A lone tryptophan sits in a loop of the target, a DUF2158 domain-containing protein from Pseudomonadota, at a site rich in aromatic side chains. A 70-residue minibinder meets this site with helices 1 and 3. All structures and changes in binding here are computed, not measured.

Target: MKYADGQQIRLGDRVKLGKDENGKVVCLIEVGEYLPGEDWLYLKEGIMTRFPQFGHIHYKKAEEDLQLIARAGEPPK

Starting binder: NRQIIQKIKKIMQKIQKVAKKGEEGKEEAKKLIEELKKLLEELEDEEEIAMFRKIVKRFIRNMEEFLGLS

Folding the sequences together gives this model.
């Protein structure tokens, strides 16, 4: 699953949604990878993200307002 | 709107918990989804809430598809 700009979505990516820049990709459901405590594999498809303001957001396909800010282990923006 | 938003968030968490049970949780999830739809109608249309409303509508669509209710 890729962002709207074609970059691959990876576990631990820091993402933004509009003005909220504090989101994180916590589960790659179809790949079977997740951060500790973030097992969302029962949903079968897509990814799970978590935003402090909004909680968990499940995406079956990337939307243009979900944007990559930084990979895991890289300096945040 | 803040009280309504918090109620919506709690109901969404409950839906996820019961939907994880699959068929056993389907009827409870269906009832909770209908309550969630009613709460969405109670939200006032304001620019700052538009994103949250979109998030909740996406959640409902995804959950109904997961449960086979659509």
């Amino acid at each position: 699953m890729k962002y709207a700009d074609g970059q691959q979505i990876r576990l631990g990516d820091r993402v933004k949604l509009g003005k909220d820049e504090n989101g994180k990709v916590v589960c790659l459901i179809e790949v079977g990878e997740y951060l500790p405590g973030e097992d969302w594999l029962y949903l079968k498809e897509g990814i799970m993200t978590r935003f402090p303001q909004f909680g968990h957001i499940h995406y079956k396909k990337a939307e243009e307002d979900l944007q990559l800010i930084a990979r895991a282990g890289e300096p945040p923006k | 709107n803040r009280q309504i938003i918090q109620k919506i968030k709690k109901i969404m968490q409950k839906i996820q918990k019961v939907a994880k049970k699959g068929e056993e949780g389907k009827e409870e999830a269906k009832k909770l989804i209908e309550e969630l739809k009613k709460l969405l109608e109670e939200l006032e249309d304001e620019e700052e809430i538009a994103m949250f409303r979109k998030i909740v509508k996406r959640f409902i669509r995804n959950m109904e598809e997961f449960l086979g209710l659509s």

Each step makes swaps in the parent sequence, the best binder so far, and only predicted improvements carry forward.

## Step 1: R58Y/N62H

On helix 3, binder R58 lies against target Y59 and forms a salt bridge with E63. Binder N62 hydrogen-bonds to the target's H58 backbone and touches K60. Is R58Y/N62H harmful or helpful to the complex?

Prediction: Very harmful. No reliable bound arrangement emerges. Losing either polar contact could be responsible.

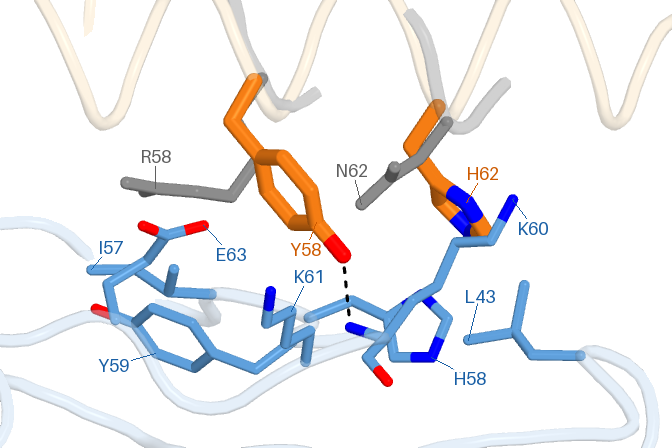
R58Y/N62H near target H58, Y59, K60 and E63, with old side chains gray, new ones orange and target residues blue. In every panel, a dashed line is a polar contact in that particular model; some don't hold up in repeat predictions, and the text doesn't count them.

## Step 2: R58T/F66W

Binder R58 pairs with target E63, while binder F66, further along helix 3, rests on target Y42 and L43. Would R58T/F66W improve on the parent sequence?

Prediction: No, a large step backward. The binder's placement becomes uncertain. Threonine cannot form the salt bridge, and tryptophan may be too bulky, but their effects are not separated.

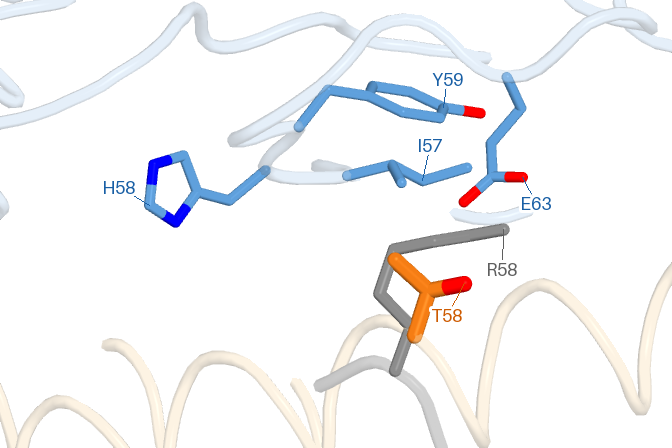
R58T near target Y59 and E63.

## Step 3: I55A

Binder I55, on helix 3, nestles among target L17, F54 and I57. What does I55A do to binding?

Prediction: It impairs binding. Alanine reaches only I57, and binder M51 loses target F54. New contacts from binder K9 and M51 apparently cannot compensate for an underfilled hydrophobic patch.

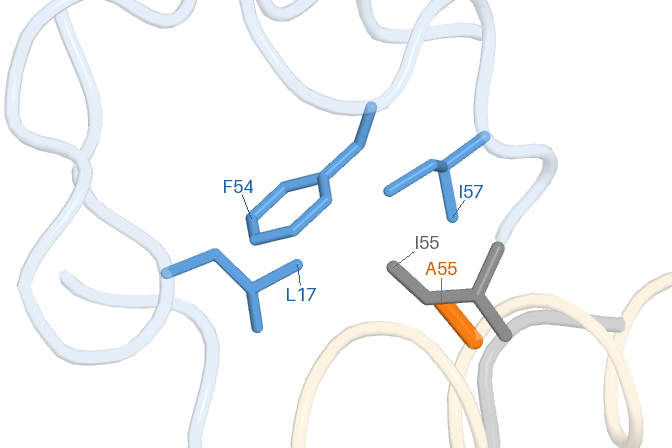
I55A beside target L17, F54 and I57.

## Step 4: F66H

Binder F66 covers target Y42 and L43. Is F66H worth it?

Prediction: Not for binding; little change is expected. Histidine touches both residues, suggesting that a smaller, more polar ring suffices.

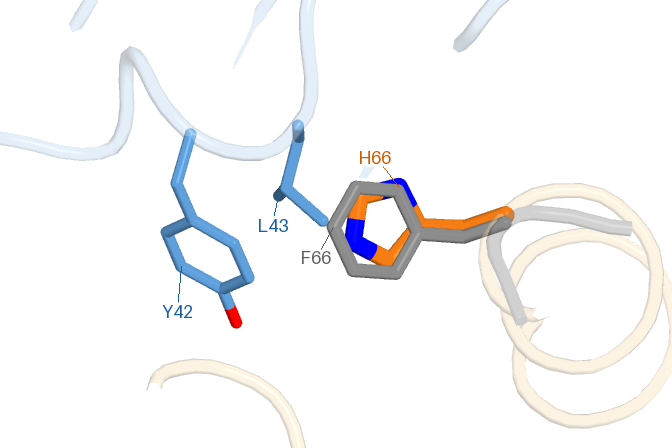
F66H beside target Y42 and L43.

## Step 5: I55V/R58W

Binder I55 contacts target L17, F54 and I57, and binder R58 engages target Y59 and E63. How does I55V/R58W alter recognition of the target?

Prediction: Recognition worsens. Valine loses L17, while tryptophan touches L17, Y59 and E63 without a salt bridge. The shorter side chain at 55, the lost charge at 58, or both may be responsible.

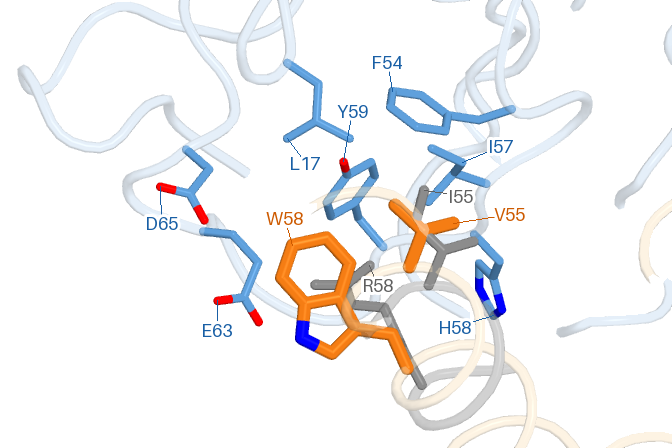
I55V/R58W among target L17, F54, I57, Y59 and E63.

## Step 6: F66M

The ring of binder F66 meets target Y42 and L43. What is the call on F66M: keep, cut or indifferent?

Prediction: Cut; modelled binding worsens. Methionine retains both partners, although binder M51 loses target F54. Since histidine is tolerated, a flat ring of modest size may fit better than a flexible chain.

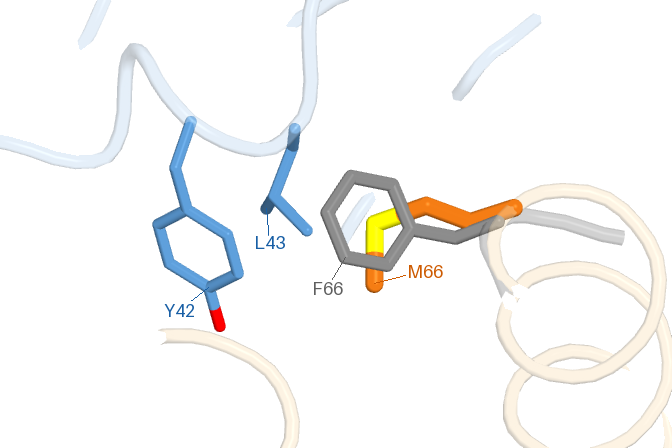
F66M beside target Y42 and L43.

## Step 7: M51Q/N62A

Binder M51, on helix 3, leans on target L17 and F54, and binder N62 bonds to the target's H58 backbone. Does M51Q/N62A help or harm the complex?

Prediction: It harms it greatly, leaving no dependable docking position. Glutamine brings polarity to a hydrophobic patch and alanine removes a hydrogen bond, so either could matter.

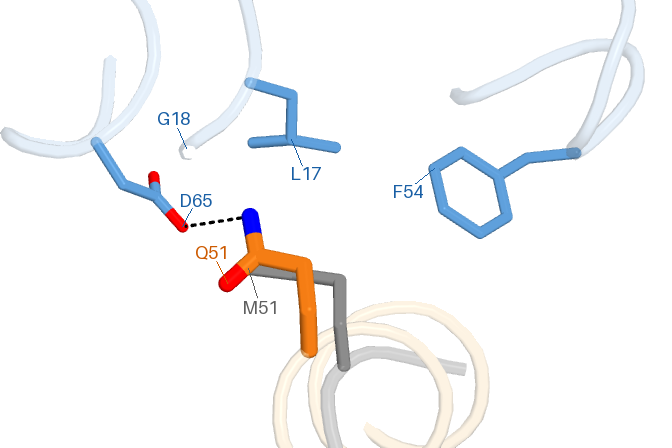
M51Q near target L17 and F54.

## Step 8: N62A

Binder N62 contacts target H58 and K60. Is N62A alone an improvement on the parent sequence?

Prediction: No, a large setback, again without a convincing bound structure. This swap could account for step 7 by itself. The asparagine amide probably anchors helix 3 to the backbone of the target strand.

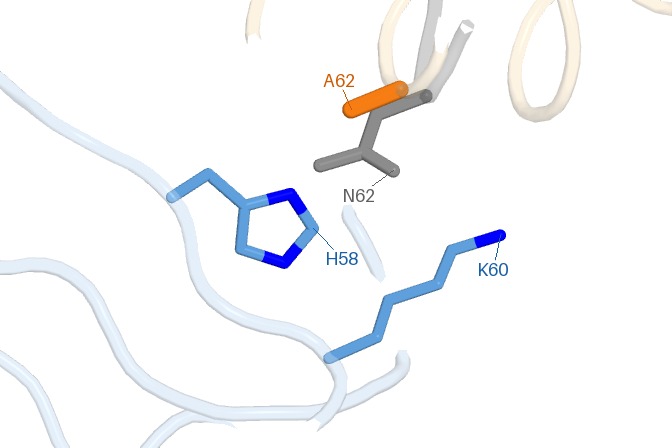
N62A beside target H58 and K60.

## Step 9: Q16F

On helix 1, binder Q16 lies against target W40, and its backbone hydrogen-bonds to target Y42. What does Q16F do to binding?

Prediction: It greatly enhances binding, and F16 joins the parent sequence. Phenylalanine preserves both contacts and adds target M48. Its ring probably buries the nonpolar surfaces of W40 and M48 better than a polar amide can.

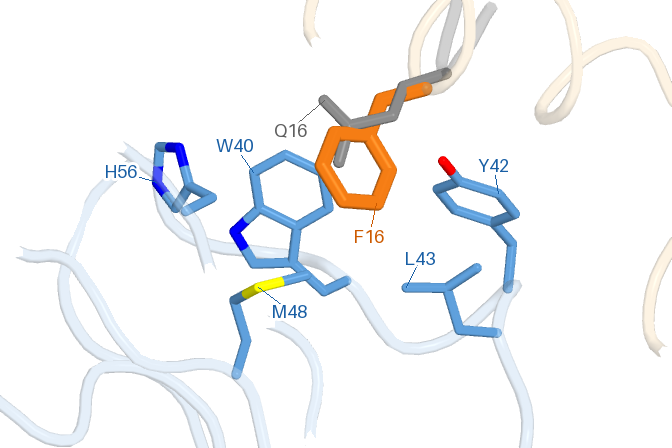
Q16F among target W40, Y42 and M48.

## Step 10: K20E/M51I

Binder K20, on helix 1, rests on target Y42, and binder M51 on target L17 and F54. Is K20E/M51I worth making?

Prediction: Not for binding, which is expected to stay about level. Both new residues keep the same partners, suggesting that position 20 needs no positive charge and position 51 accepts another hydrophobic side chain.

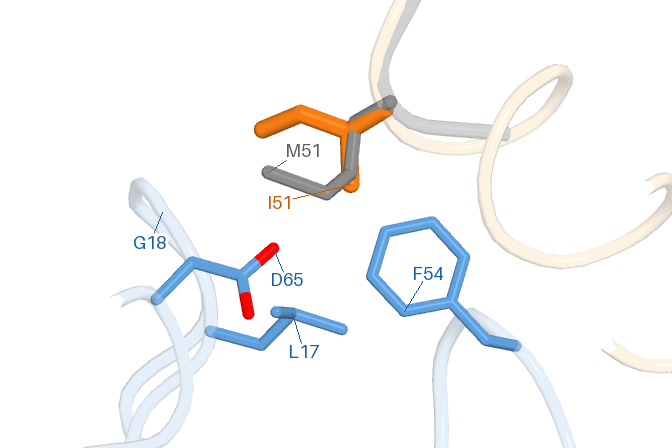
M51I near target L17 and F54.

## Step 11: E65D

Binder E65, on helix 3, forms a salt bridge with target K60. How does E65D alter recognition?

Prediction: Recognition is essentially unchanged. The shorter aspartate still reaches K60, so either acid seems adequate.

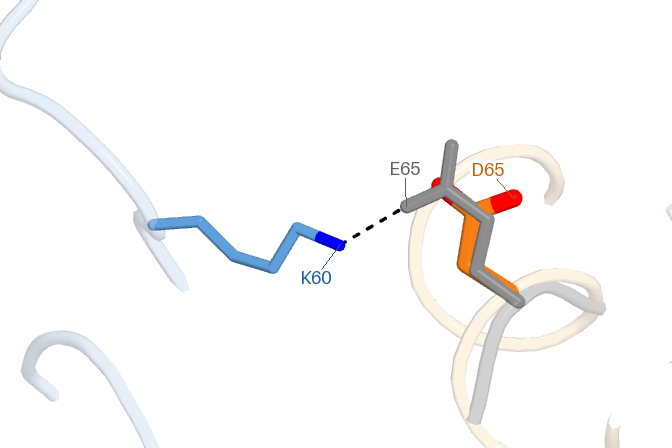
E65D beside target K60.

## Step 12: K54N

Binder K54, on helix 3, pairs with target E63 and D65 in the starting model but only grazes D65 in the current one. Is K54N a keep, a cut or indifferent?

Prediction: Indifferent; computed binding is flat, and K54 stays. Asparagine makes no lasting target contact, and the lysine probably contributes little.

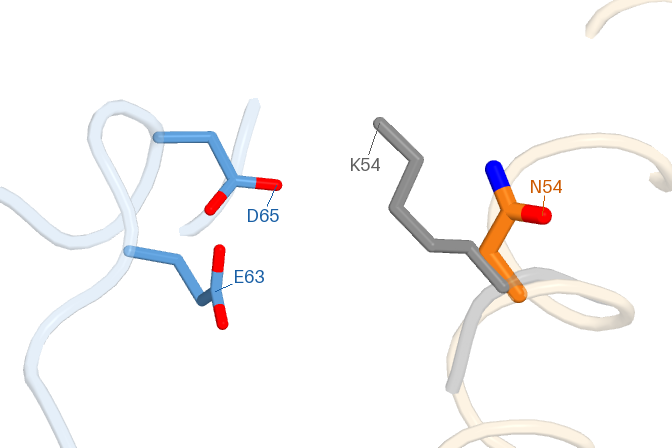
K54N near target E63 and D65.

## Step 13: K20W/R58V

Binder K20 touches target Y42, and binder R58 holds target Y59 and E63. Is K20W/R58V harmful or helpful?

Prediction: Very harmful. Tryptophan stays on Y42, but valine loses both of arginine's partners and merely brushes target H58. That loss is the likelier cause, although neither swap is tested alone.

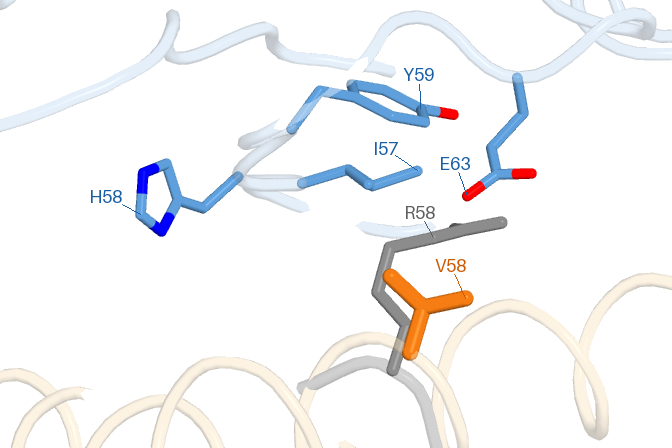
R58V near target H58, Y59 and E63.

## Step 14: F16M/A19G

Binder F16 sits against target W40 and M48, while its helix 1 neighbour A19 skims target Y42. Would F16M/A19G improve on the parent sequence?

Prediction: No, a large step backward. Methionine keeps W40 and the backbone bond to Y42 but trades M48 for target H56, and glycine still skims Y42. Lost aromatic packing and glycine's tendency to loosen helices are both plausible causes.

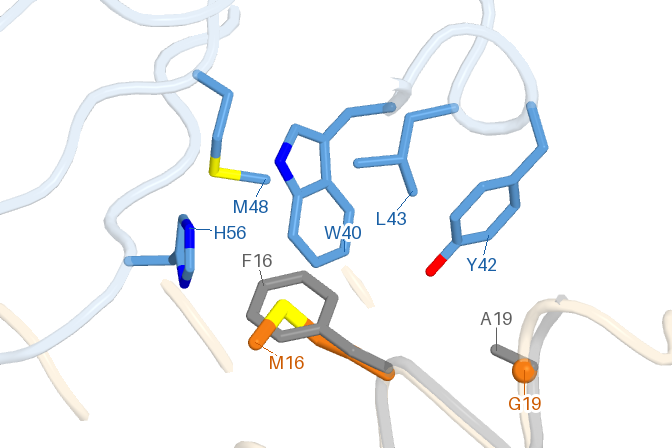
F16M/A19G near target W40, Y42, M48 and H56.

## Step 15: I11L/E65D

Binder I11, on helix 1, has no persistent target contact, and binder E65 pairs with target K60. What does I11L/E65D do to binding?

Prediction: It enhances binding, and both swaps enter the parent sequence. Leucine also stays off the target, and aspartate keeps the salt bridge. E65D alone is neutral, which points to I11L or the combination, but the contacts do not explain the gain.

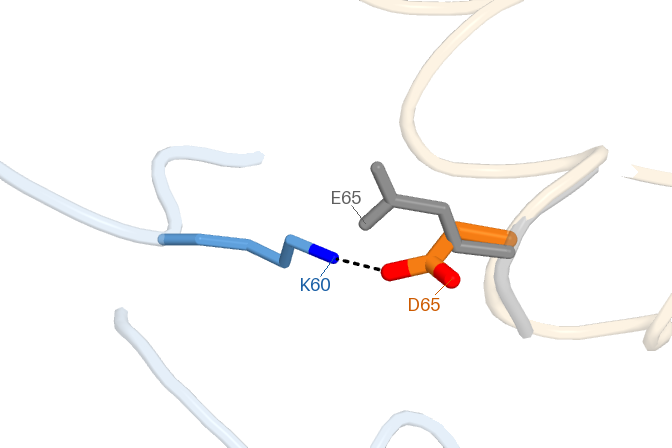
E65D beside target K60.

## Step 16: K20I

Binder K20 lies along target Y42. What is the call on K20I: keep, cut or indifferent?

Prediction: Cut; modelled binding worsens. Isoleucine still touches Y42, so the contacts offer no clear reason. Its branching near the backbone may suit this helix less well than lysine or glutamate.

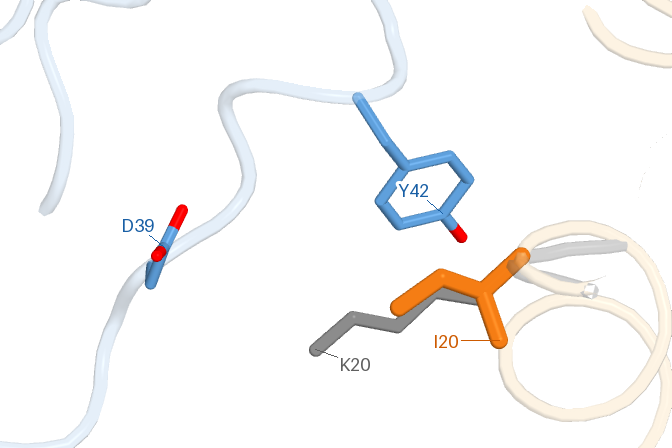
K20I near target D39 and Y42.

## What the target wants

The best design carries I11L/Q16F/E65D. It has a confidently modelled interface and is predicted to bind far better than the start.

Final binder: NRQIIQKIKKLMQKIFKVAKKGEEGKEEAKKLIEELKKLLEELEDEEEIAMFRKIVKRFIRNMEDFLGLS

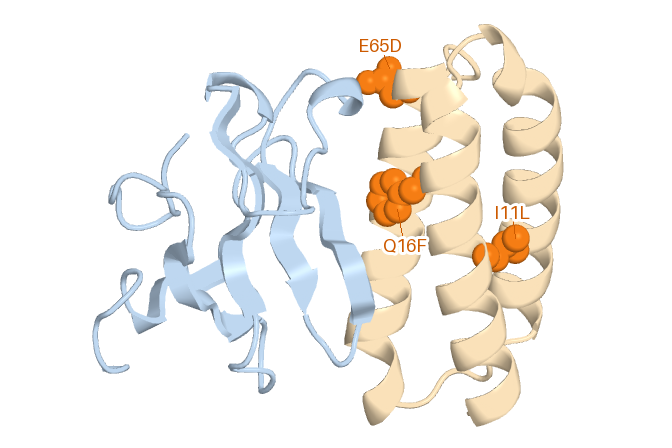
The final complex, with the target pale blue, the binder pale orange and the I11L/Q16F/E65D side chains as orange spheres.

On binder helix 1, the predictions favor phenylalanine at 16 against target W40 and M48. On helix 3, they favor isoleucine at 55 for target L17, F54 and I57, supported by hydrophobic binder residues at 51 and 52. Asparagine at 62 suits the target's H58 backbone, and a modest ring at 66 suits target Y42 and L43. Arginine at 58 appears important for target Y59 and E63, although it is only ever replaced alongside another swap. Either acid at 65 serves target K60, and leucine at 11 is favored in the company of binder D65.

The predictions argue against alanine at binder positions 55 or 62, methionine at 66 and isoleucine at 20. With less certainty about the cause, they also disfavor giving up R58, or pairing methionine at 16 with glycine at 19.